The target is the histone chaperone anti-silencing function 1B (ASF1B).

Target sequence: MAKVSVLNVAVLENPSPFHSPFRFEISFECSEALADDLEWKIIYVGSAESEEFDQILDSVLVGPVPAGRHMFVFQADAPNPALIPETDAVGVTVVLITCTYHGQEFIRVGYYVNNEYPNPELRENPPPKPDFSQLQRNILASNPRVTRFHINWDSNTDRLEAPENQDPALGCGLPLSYTPIKGLGLPGYIPGLLPENSMDCM

Starting minibinder: MKIYLINLPDGKSLAIYLFKNGELSVWYKDGNNSYEVVLEKYDPDKPYYEPEVEIDGEEYTLYIDKDEDSVRLEQ

Here is the predicted structure of the unmutated complex.
Amino acid sequence: MAKVSVLNVAVLENPSPFHSPFRFEISFECSEALADDLEWKIIYVGSAESEEFDQILDSVLVGPVPAGRHMFVFQADAPNPALIPETDAVGVTVVLITCTYHGQEFIRVGYYVNNEYPNPELRENPPPKPDFSQLQRNILASNPRVTRFHINWDSNTDRLEAPENQDPALGCGLPLSYTPIKGLGLPGYIPGLLPENSMDCM
Amino acid sequence: MKIYLINLPDGKSLAIYLFKNGELSVWYKDGNNSYEVVLEKYDPDKPYYEPEVEIDGEEYTLYIDKDEDSVRLEQ
């Protein structure tokens, strides 16, 4: 049984200029006190084609966590535009919020992010190099994609024996999803990259 | 950054944001009402000073023990 459940994620100050910080209000419930920290990360997917362009925008430790309901604001600076492929700068991508306990990721909340020029002239005649100073970032906050993973809440280094039988073709055992959340209607995604089952997890 | 959480009586709470540069930001929540608390006597370069906070007209000392990874609020 999961000791931590996310109750809500509110996307603050949205839409915003591309360079504005991400701000999320995260509410969660802890069924019993945790002795160690939760680690929350915000990850910007720089390109849907490859995880090598993922940027961890910030990481925060929360803890020790008493039992009960909790809320905090997680703010992270915008991604470094120099690390975003020019062909992926304008259009739709993903921002992820993840939480781990004892190095084990138990929740991943994804949002589609649309970066577009609010100026119609720039939308019709986009500059050959993306102009991030003119881009507006719109997080599609009404359609989060939530994936939950079972973890061992009592685990430590002595408890790594069970994962030794994992299939090496699966890598670290965590699925990576760069594909759009169904129902957003966003063009340009490659359909074969989406794990169809993850939409059913809440 | 590190966030400490303190439960207070009657469903009230504190969230204590400790930034990498040693600065603190303390937020008090009472139901849907929240505000950033003024810190007095806090100096991130002087570990012997415990910050004083005022919450709803009452004054408290906030004790943060990074070695024991613990926080408490006392009058």

Nothing here was measured: all structures and effects on binding are computed predictions.

The first mutant changes binder lysine 2 to valine and lysine 29 to isoleucine. Lys2 forms a salt bridge with target Asp37, rests on Leu61 and hydrogen-bonds to the Gly63 backbone, while Lys29 lies against target Met71. With both substitutions, the binder is predicted to bind far less avidly. No reliable complex emerges. Losing the salt bridge is a plausible cause, but either change could be responsible.

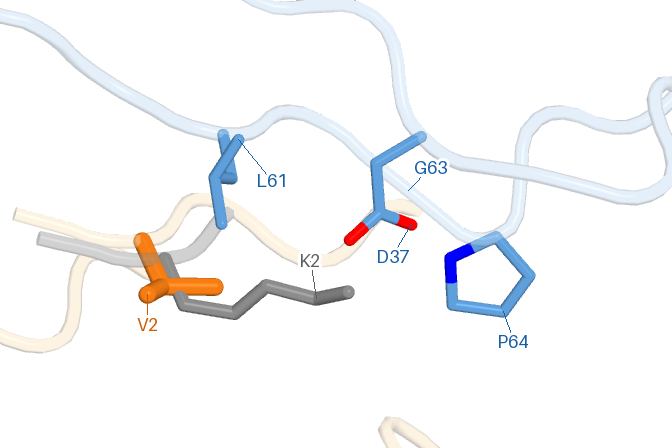
Lysine 2 to valine near target Asp37, Leu61 and Gly63, with the old side chain gray, the new one orange and target residues blue. Only one of the repeated predictions is pictured each time, with dashes for its possible hydrogen bonds; a bond that most other predictions lack is treated as absent in the text.

Binder Tyr17 sits against target Phe72 and hydrogen-bonds to the Val73 backbone. Changing tyrosine 17 to leucine gives much weaker computed binding. The binder finds no convincing placement, perhaps because leucine supplies neither the ring nor the hydroxyl.

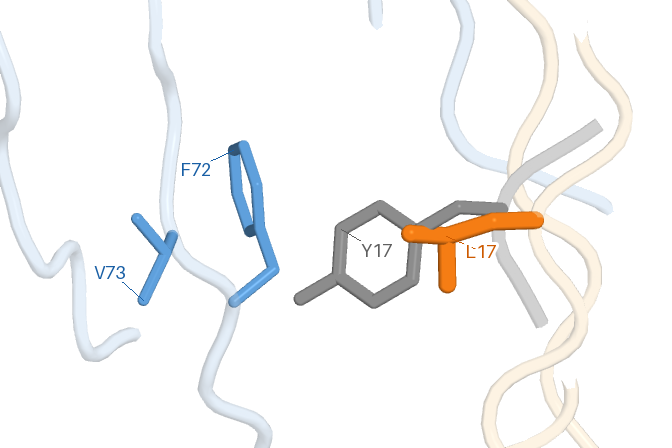
Tyrosine 17 to leucine beside target Phe72 and Val73.

Next come asparagine 7 to glycine and tyrosine 17 to phenylalanine. Binder Asn7 touches target Pro66 and hydrogen-bonds to the Ala67 backbone, and Tyr17 meets Phe72 and Val73. This binder is predicted to bind far less readily, and its placement is uncertain. Both substitutions remove hydrogen-bonding groups, so the hydroxyl alone cannot be blamed.

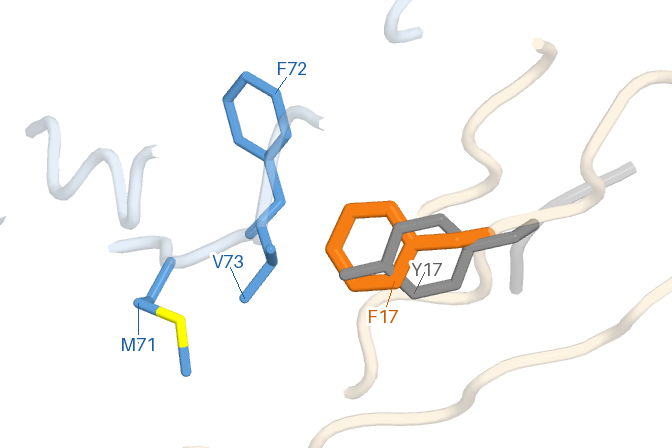
Tyrosine 17 to phenylalanine near target Met71, Phe72 and Val73.

On the binder's second strand, Ala15 just grazes target Met71. Relative to the starting design, alanine 15 to valine seems to strongly favor complex formation in the model, and becomes the current lead. Val15 brushes both Met71 and Phe72, and binder Leu5 gains contact with target Pro66. These small changes hardly explain so large a gain, though valine's preference for strands may steady the binder's sheet.

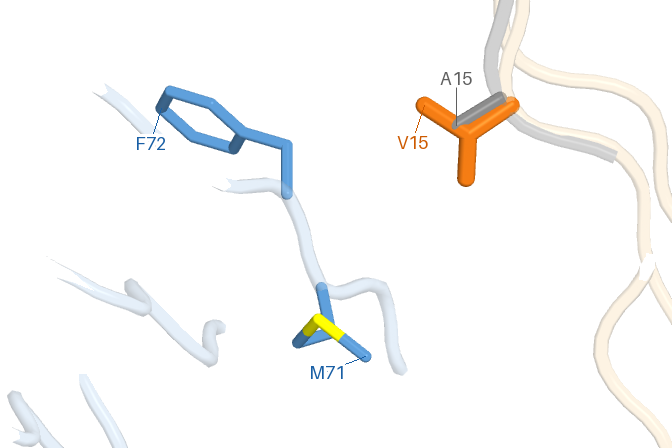
Alanine 15 to valine beside target Met71 and Phe72.

Another mutant pairs leucine 5 to alanine with tyrosine 17 to glutamine. Leu5 nestles among target Val62, Pro66 and His70, and Tyr17 lies on Phe72. Introduced together, they severely impair predicted binding. There is no dependable complex to inspect, but stripping nonpolar surface from two contact sites is a likely explanation.

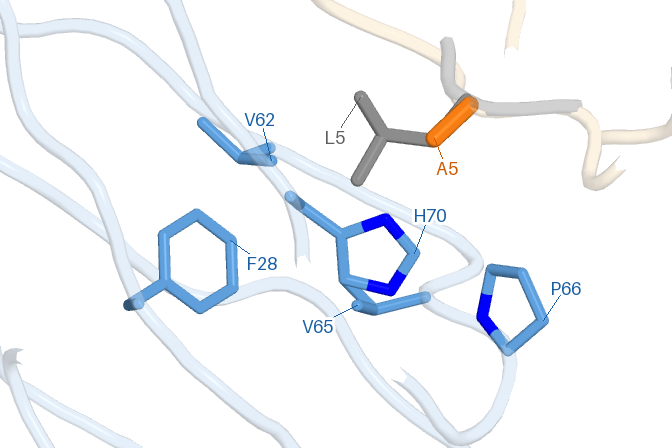
Leucine 5 to alanine among target Val62, Pro66 and His70.

Binder Asp69 touches target Pro64 and sits close to the similarly charged Asp37. With aspartate 69 to asparagine, the binder is expected to bind more avidly, and this becomes the current lead. Asn69 leaves Pro64 but hydrogen-bonds to Asp37, so the neutral amide probably turns a repulsion into an attraction.

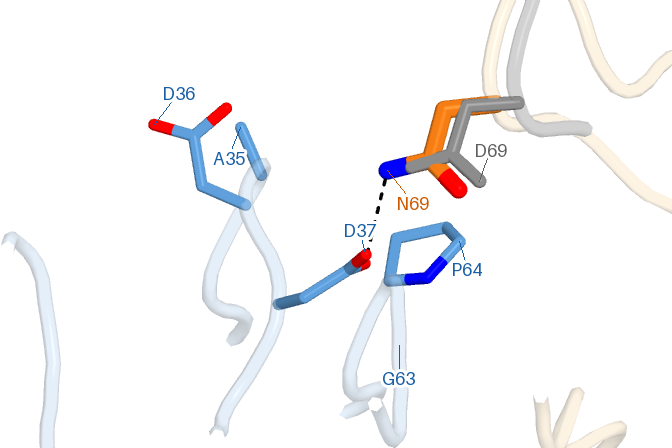
Aspartate 69 to asparagine near target Asp37 and Pro64.

Lys46, in a binder loop, has no lasting contact with the target. Computed binding for lysine 46 to serine is essentially unaltered, and the lead stays. Serine makes no lasting contact either, as expected away from the interface.

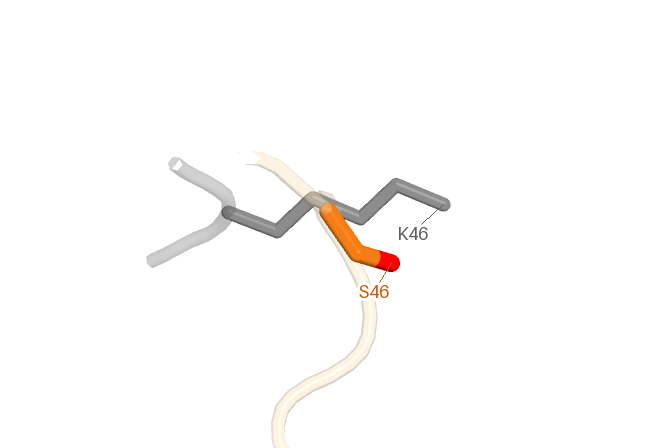
Lysine 46 to serine, with no target residue near enough to show.

Asparagine 7 to tyrosine replaces the binder residue that meets target Pro66 and the Ala67 backbone. The binder now binds far less readily in the prediction. Tyr7 still touches Pro66, but the hydrogen bond disappears and binder Leu5 loses Pro66. A bulky ring seems to fit this target loop less well than a small amide.

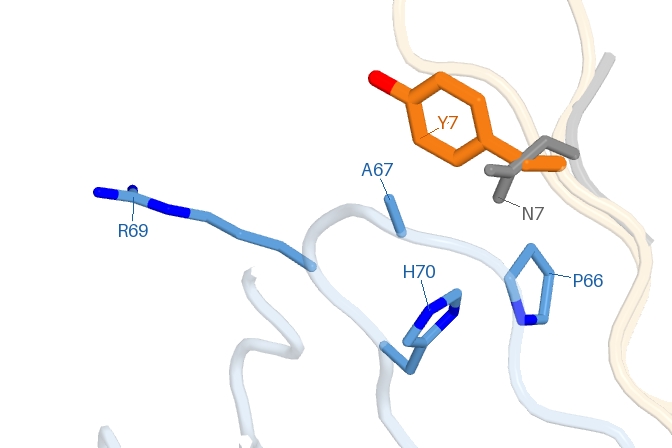
Asparagine 7 to tyrosine near target Pro66, Ala67 and His70.

In the current lead, binder Tyr4 only skims target Gly63 and Pro64. Tyrosine 4 to histidine seems to disfavor the modelled complex. His4 hydrogen-bonds to the Gly63 backbone, but binder Lys2 loses its own bond there. Binder Ile3 leaves target Val60, and Leu5 trades Pro66 for Val65. The new bond apparently comes at the price of shifting the neighbors.

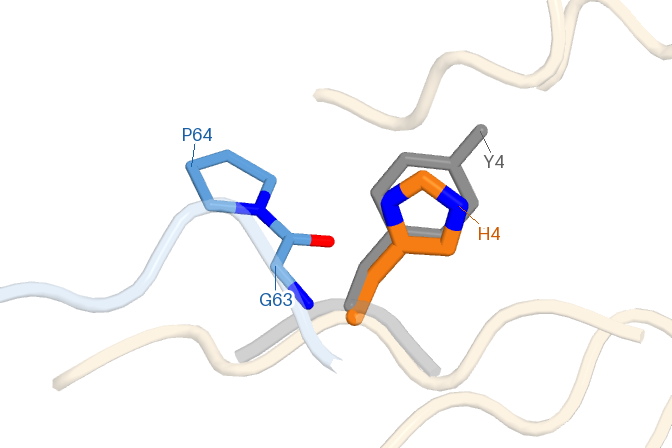
Tyrosine 4 to histidine beside target Gly63 and Pro64.

Phenylalanine 19 to lysine and proline 51 to valine alter two binder residues with no persistent target contact. Together they improve predicted binding, and both join the current lead. Neither new residue engages the target, although binder Asn69 regains contact with Pro64. The effect may come through the binder's fold, and cannot be assigned to either substitution.

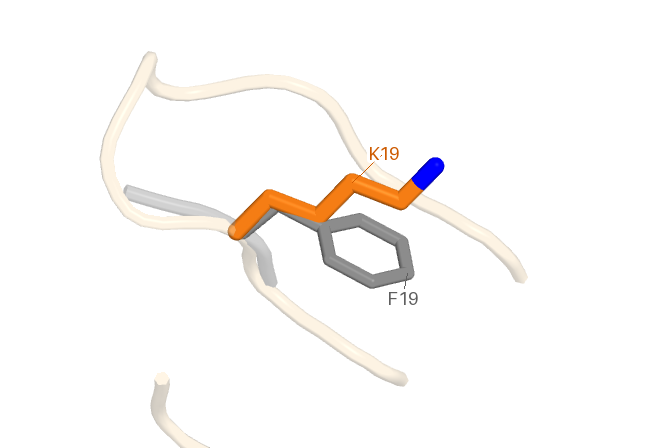
Phenylalanine 19 to lysine, with no target residue within drawing range.

Binder Asn69 now hydrogen-bonds to target Asp37 and touches Pro64. With asparagine 69 to glutamate, the binder is predicted to bind less avidly. Both contacts go, and a negative charge again faces Asp37. As with the original aspartate, repulsion is the likely problem.

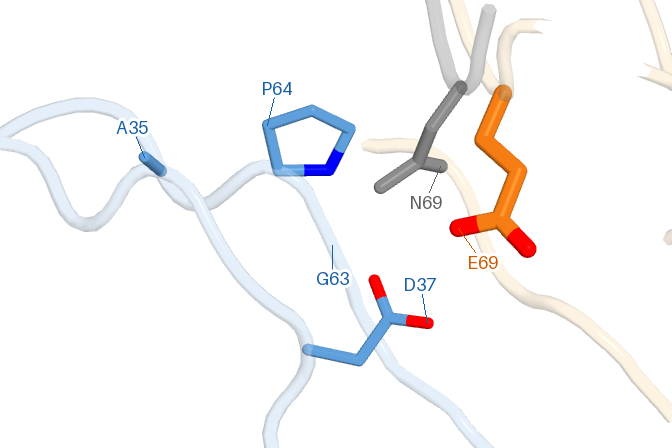
Asparagine 69 to glutamate near target Asp37 and Pro64.

The next mutant has isoleucine 3 to valine and lysine 29 to tyrosine. Ile3 covers target Val60, Val62 and Phe72 and makes backbone hydrogen bonds with Leu61 and Gly63, while Lys29 touches Met71. Computed binding is about the same, and neither is adopted. Val3 loses only Val60, and Tyr29 still meets Met71. Both positions appear tolerant, unless the effects cancel.

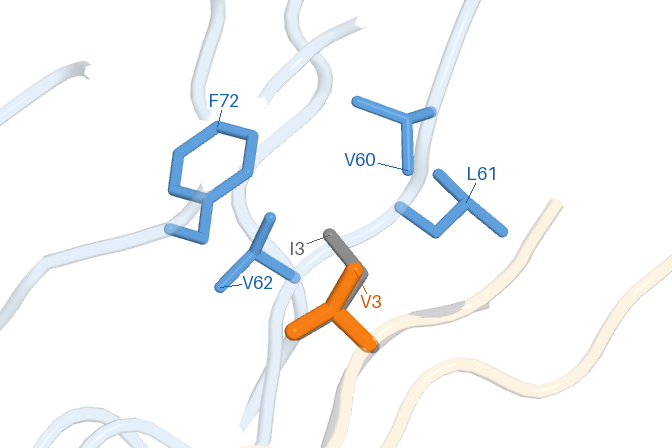
Isoleucine 3 to valine against target Val60, Leu61, Val62 and Phe72.

Lysine 2 to isoleucine, on its own, replaces the binder's link to target Asp37, Leu61 and Gly63. This binder is predicted to bind much less readily. Ile2 merely brushes Leu61, with no salt bridge or hydrogen bond, and binder Asn69 loses Pro64. The long, charged side chain seems important here.

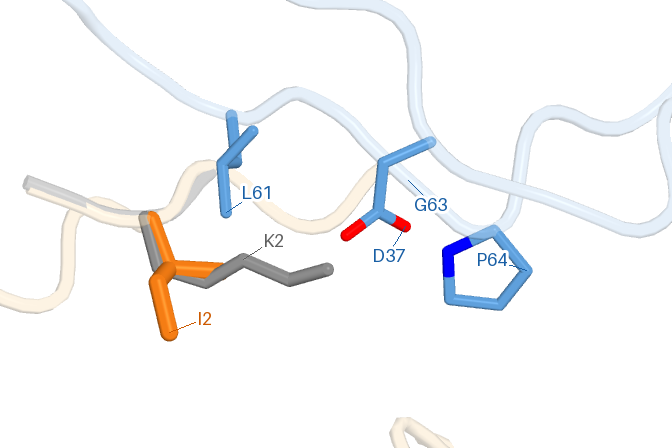
Lysine 2 to isoleucine near target Asp37, Leu61 and Gly63.

Tyrosine 17 to leucine returns, with lysine 20 to tryptophan. Tyr17 contacts target Phe72 and Val73, whereas Lys20, in a binder loop, has no stable partner. Relative to the current lead, the pair seems to disfavor the predicted complex. Leu17 keeps no regular contact and Trp20 only grazes target Ser59. The drop is milder than for leucine alone, but the lead has also changed, so tryptophan cannot be credited.

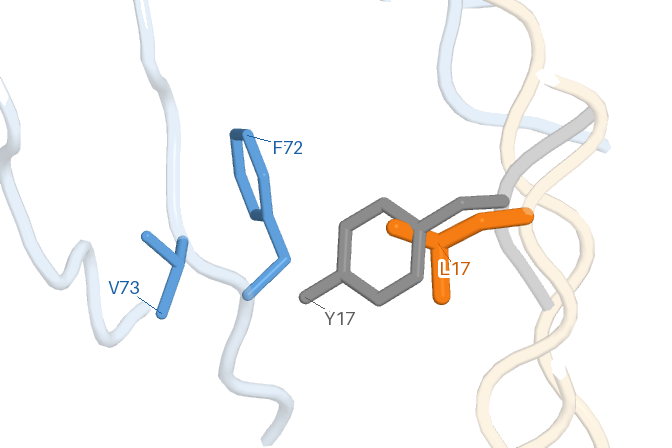
Tyrosine 17 to leucine next to target Phe72 and Val73.

Leucine 5 to isoleucine and asparagine 7 to tryptophan change the binder residues facing target Val62, Pro66, Ala67 and His70. When introduced together, they greatly impair modelled binding. Trp7 keeps the Ala67 hydrogen bond and spreads over target Pro66, Gly68, Arg69 and His70, but Ile5 retains only His70. The broader contact may not repay the lost packing, or tryptophan may itself be too bulky.

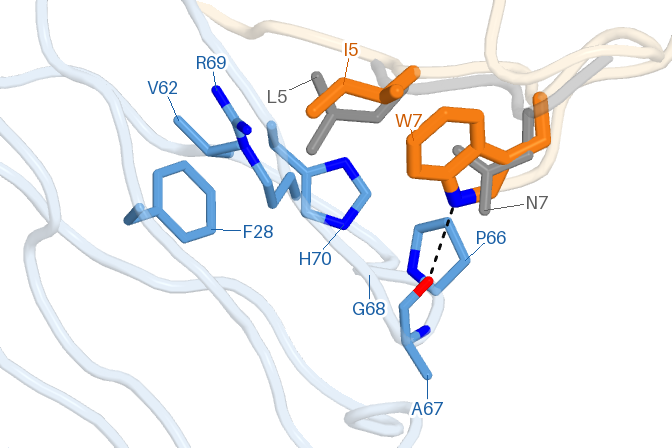
Leucine 5 to isoleucine and asparagine 7 to tryptophan near target Val62, Pro66, Ala67 and His70.

Leucine 5 to threonine alters only the binder residue lying among target Val62, Pro66 and His70. With it, the binder is expected to bind less avidly. Thr5 hydrogen-bonds to His70 but gives up the packing, and binder Asn7 moves its backbone bond from target Ala67 to Arg69. This site probably needs nonpolar bulk more than a polar partner.

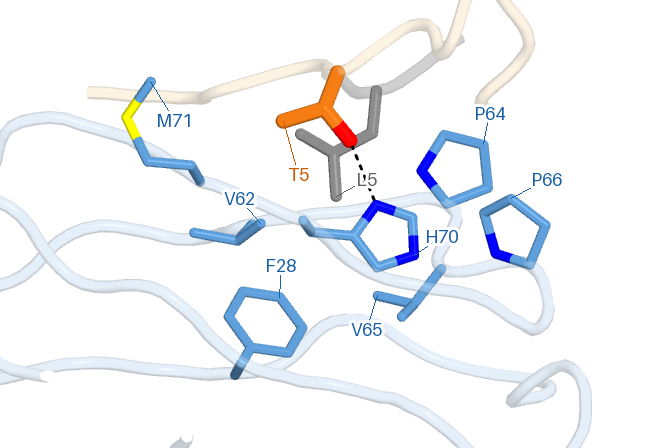
Leucine 5 to threonine among target Val62, Pro66 and His70.

Lysine 2 to methionine is combined with tyrosine 4 to tryptophan. Lys2 holds target Asp37, Leu61 and Gly63, and Tyr4 lightly touches Gly63 and Pro64. Computed binding is far weaker. Met2 only skims target Val60 and Leu61, and Trp4 adds no contact. Methionine has length but no charge, which fits the other Lys2 results, though tryptophan may contribute.

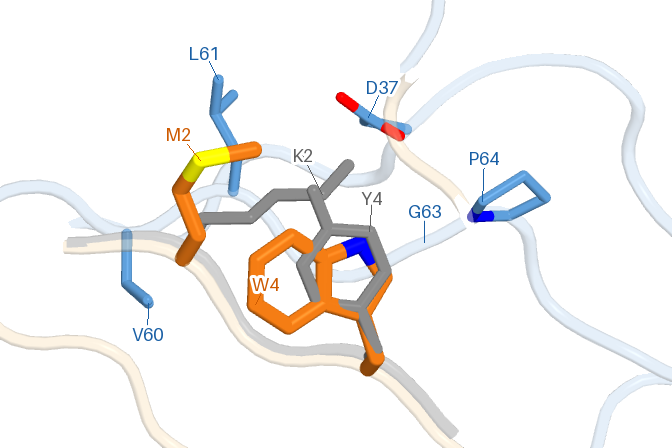
Lysine 2 to methionine and tyrosine 4 to tryptophan near target Asp37, Leu61, Gly63 and Pro64.

Binder Met1 rests on target Val60 and makes a backbone hydrogen bond with Leu61. After methionine 1 to leucine, the binder is predicted to bind less readily. Leu1 keeps both interactions, so the contacts do not explain the loss.

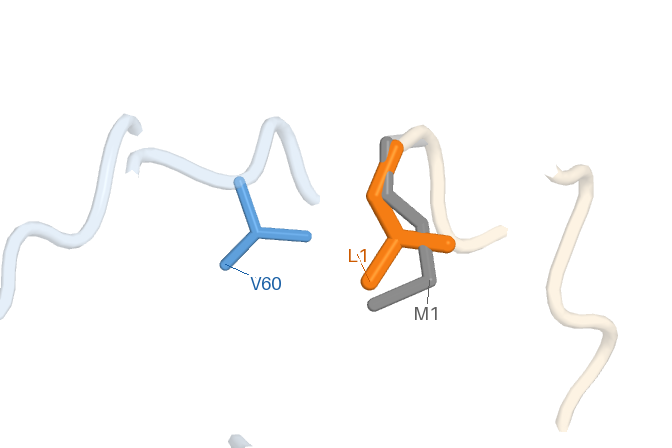
Methionine 1 to leucine beside target Val60.

The best design carries alanine 15 to valine, phenylalanine 19 to lysine, proline 51 to valine and aspartate 69 to asparagine. It has a confidently modelled interface and is predicted to bind far better than the start.

Final sequence: MKIYLINLPDGKSLVIYLKKNGELSVWYKDGNNSYEVVLEKYDPDKPYYEVEVEIDGEEYTLYIDKDENSVRLEQ

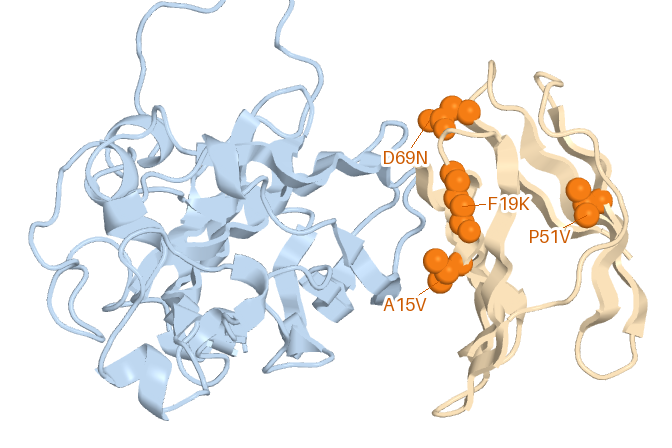
The final complex, with the target pale blue, the binder pale orange and side chains that differ from the start as orange spheres.

The predictions favor a binder whose first strand pairs with the target backbone at Leu61 and Gly63. Along that strand they prefer methionine at 1, lysine at 2 to meet target Asp37, isoleucine or perhaps valine at 3 over Val62 and Phe72, and tyrosine over histidine at 4. Leucine at 5 suits the patch formed by target Val62, Pro66 and His70, and a compact asparagine at 7 suits the Ala67 backbone.

Elsewhere on the binder, they favor valine at 15, tyrosine at 17 against target Phe72 and Val73, and a neutral amide at 69 beside Asp37. Position 29 seems more permissive, and Lys19 and Val51 are supported only as a pair. They disfavor an uncharged residue at 2, a small or polar one at 5, a large ring at 7, losing Tyr17, and any acid facing target Asp37.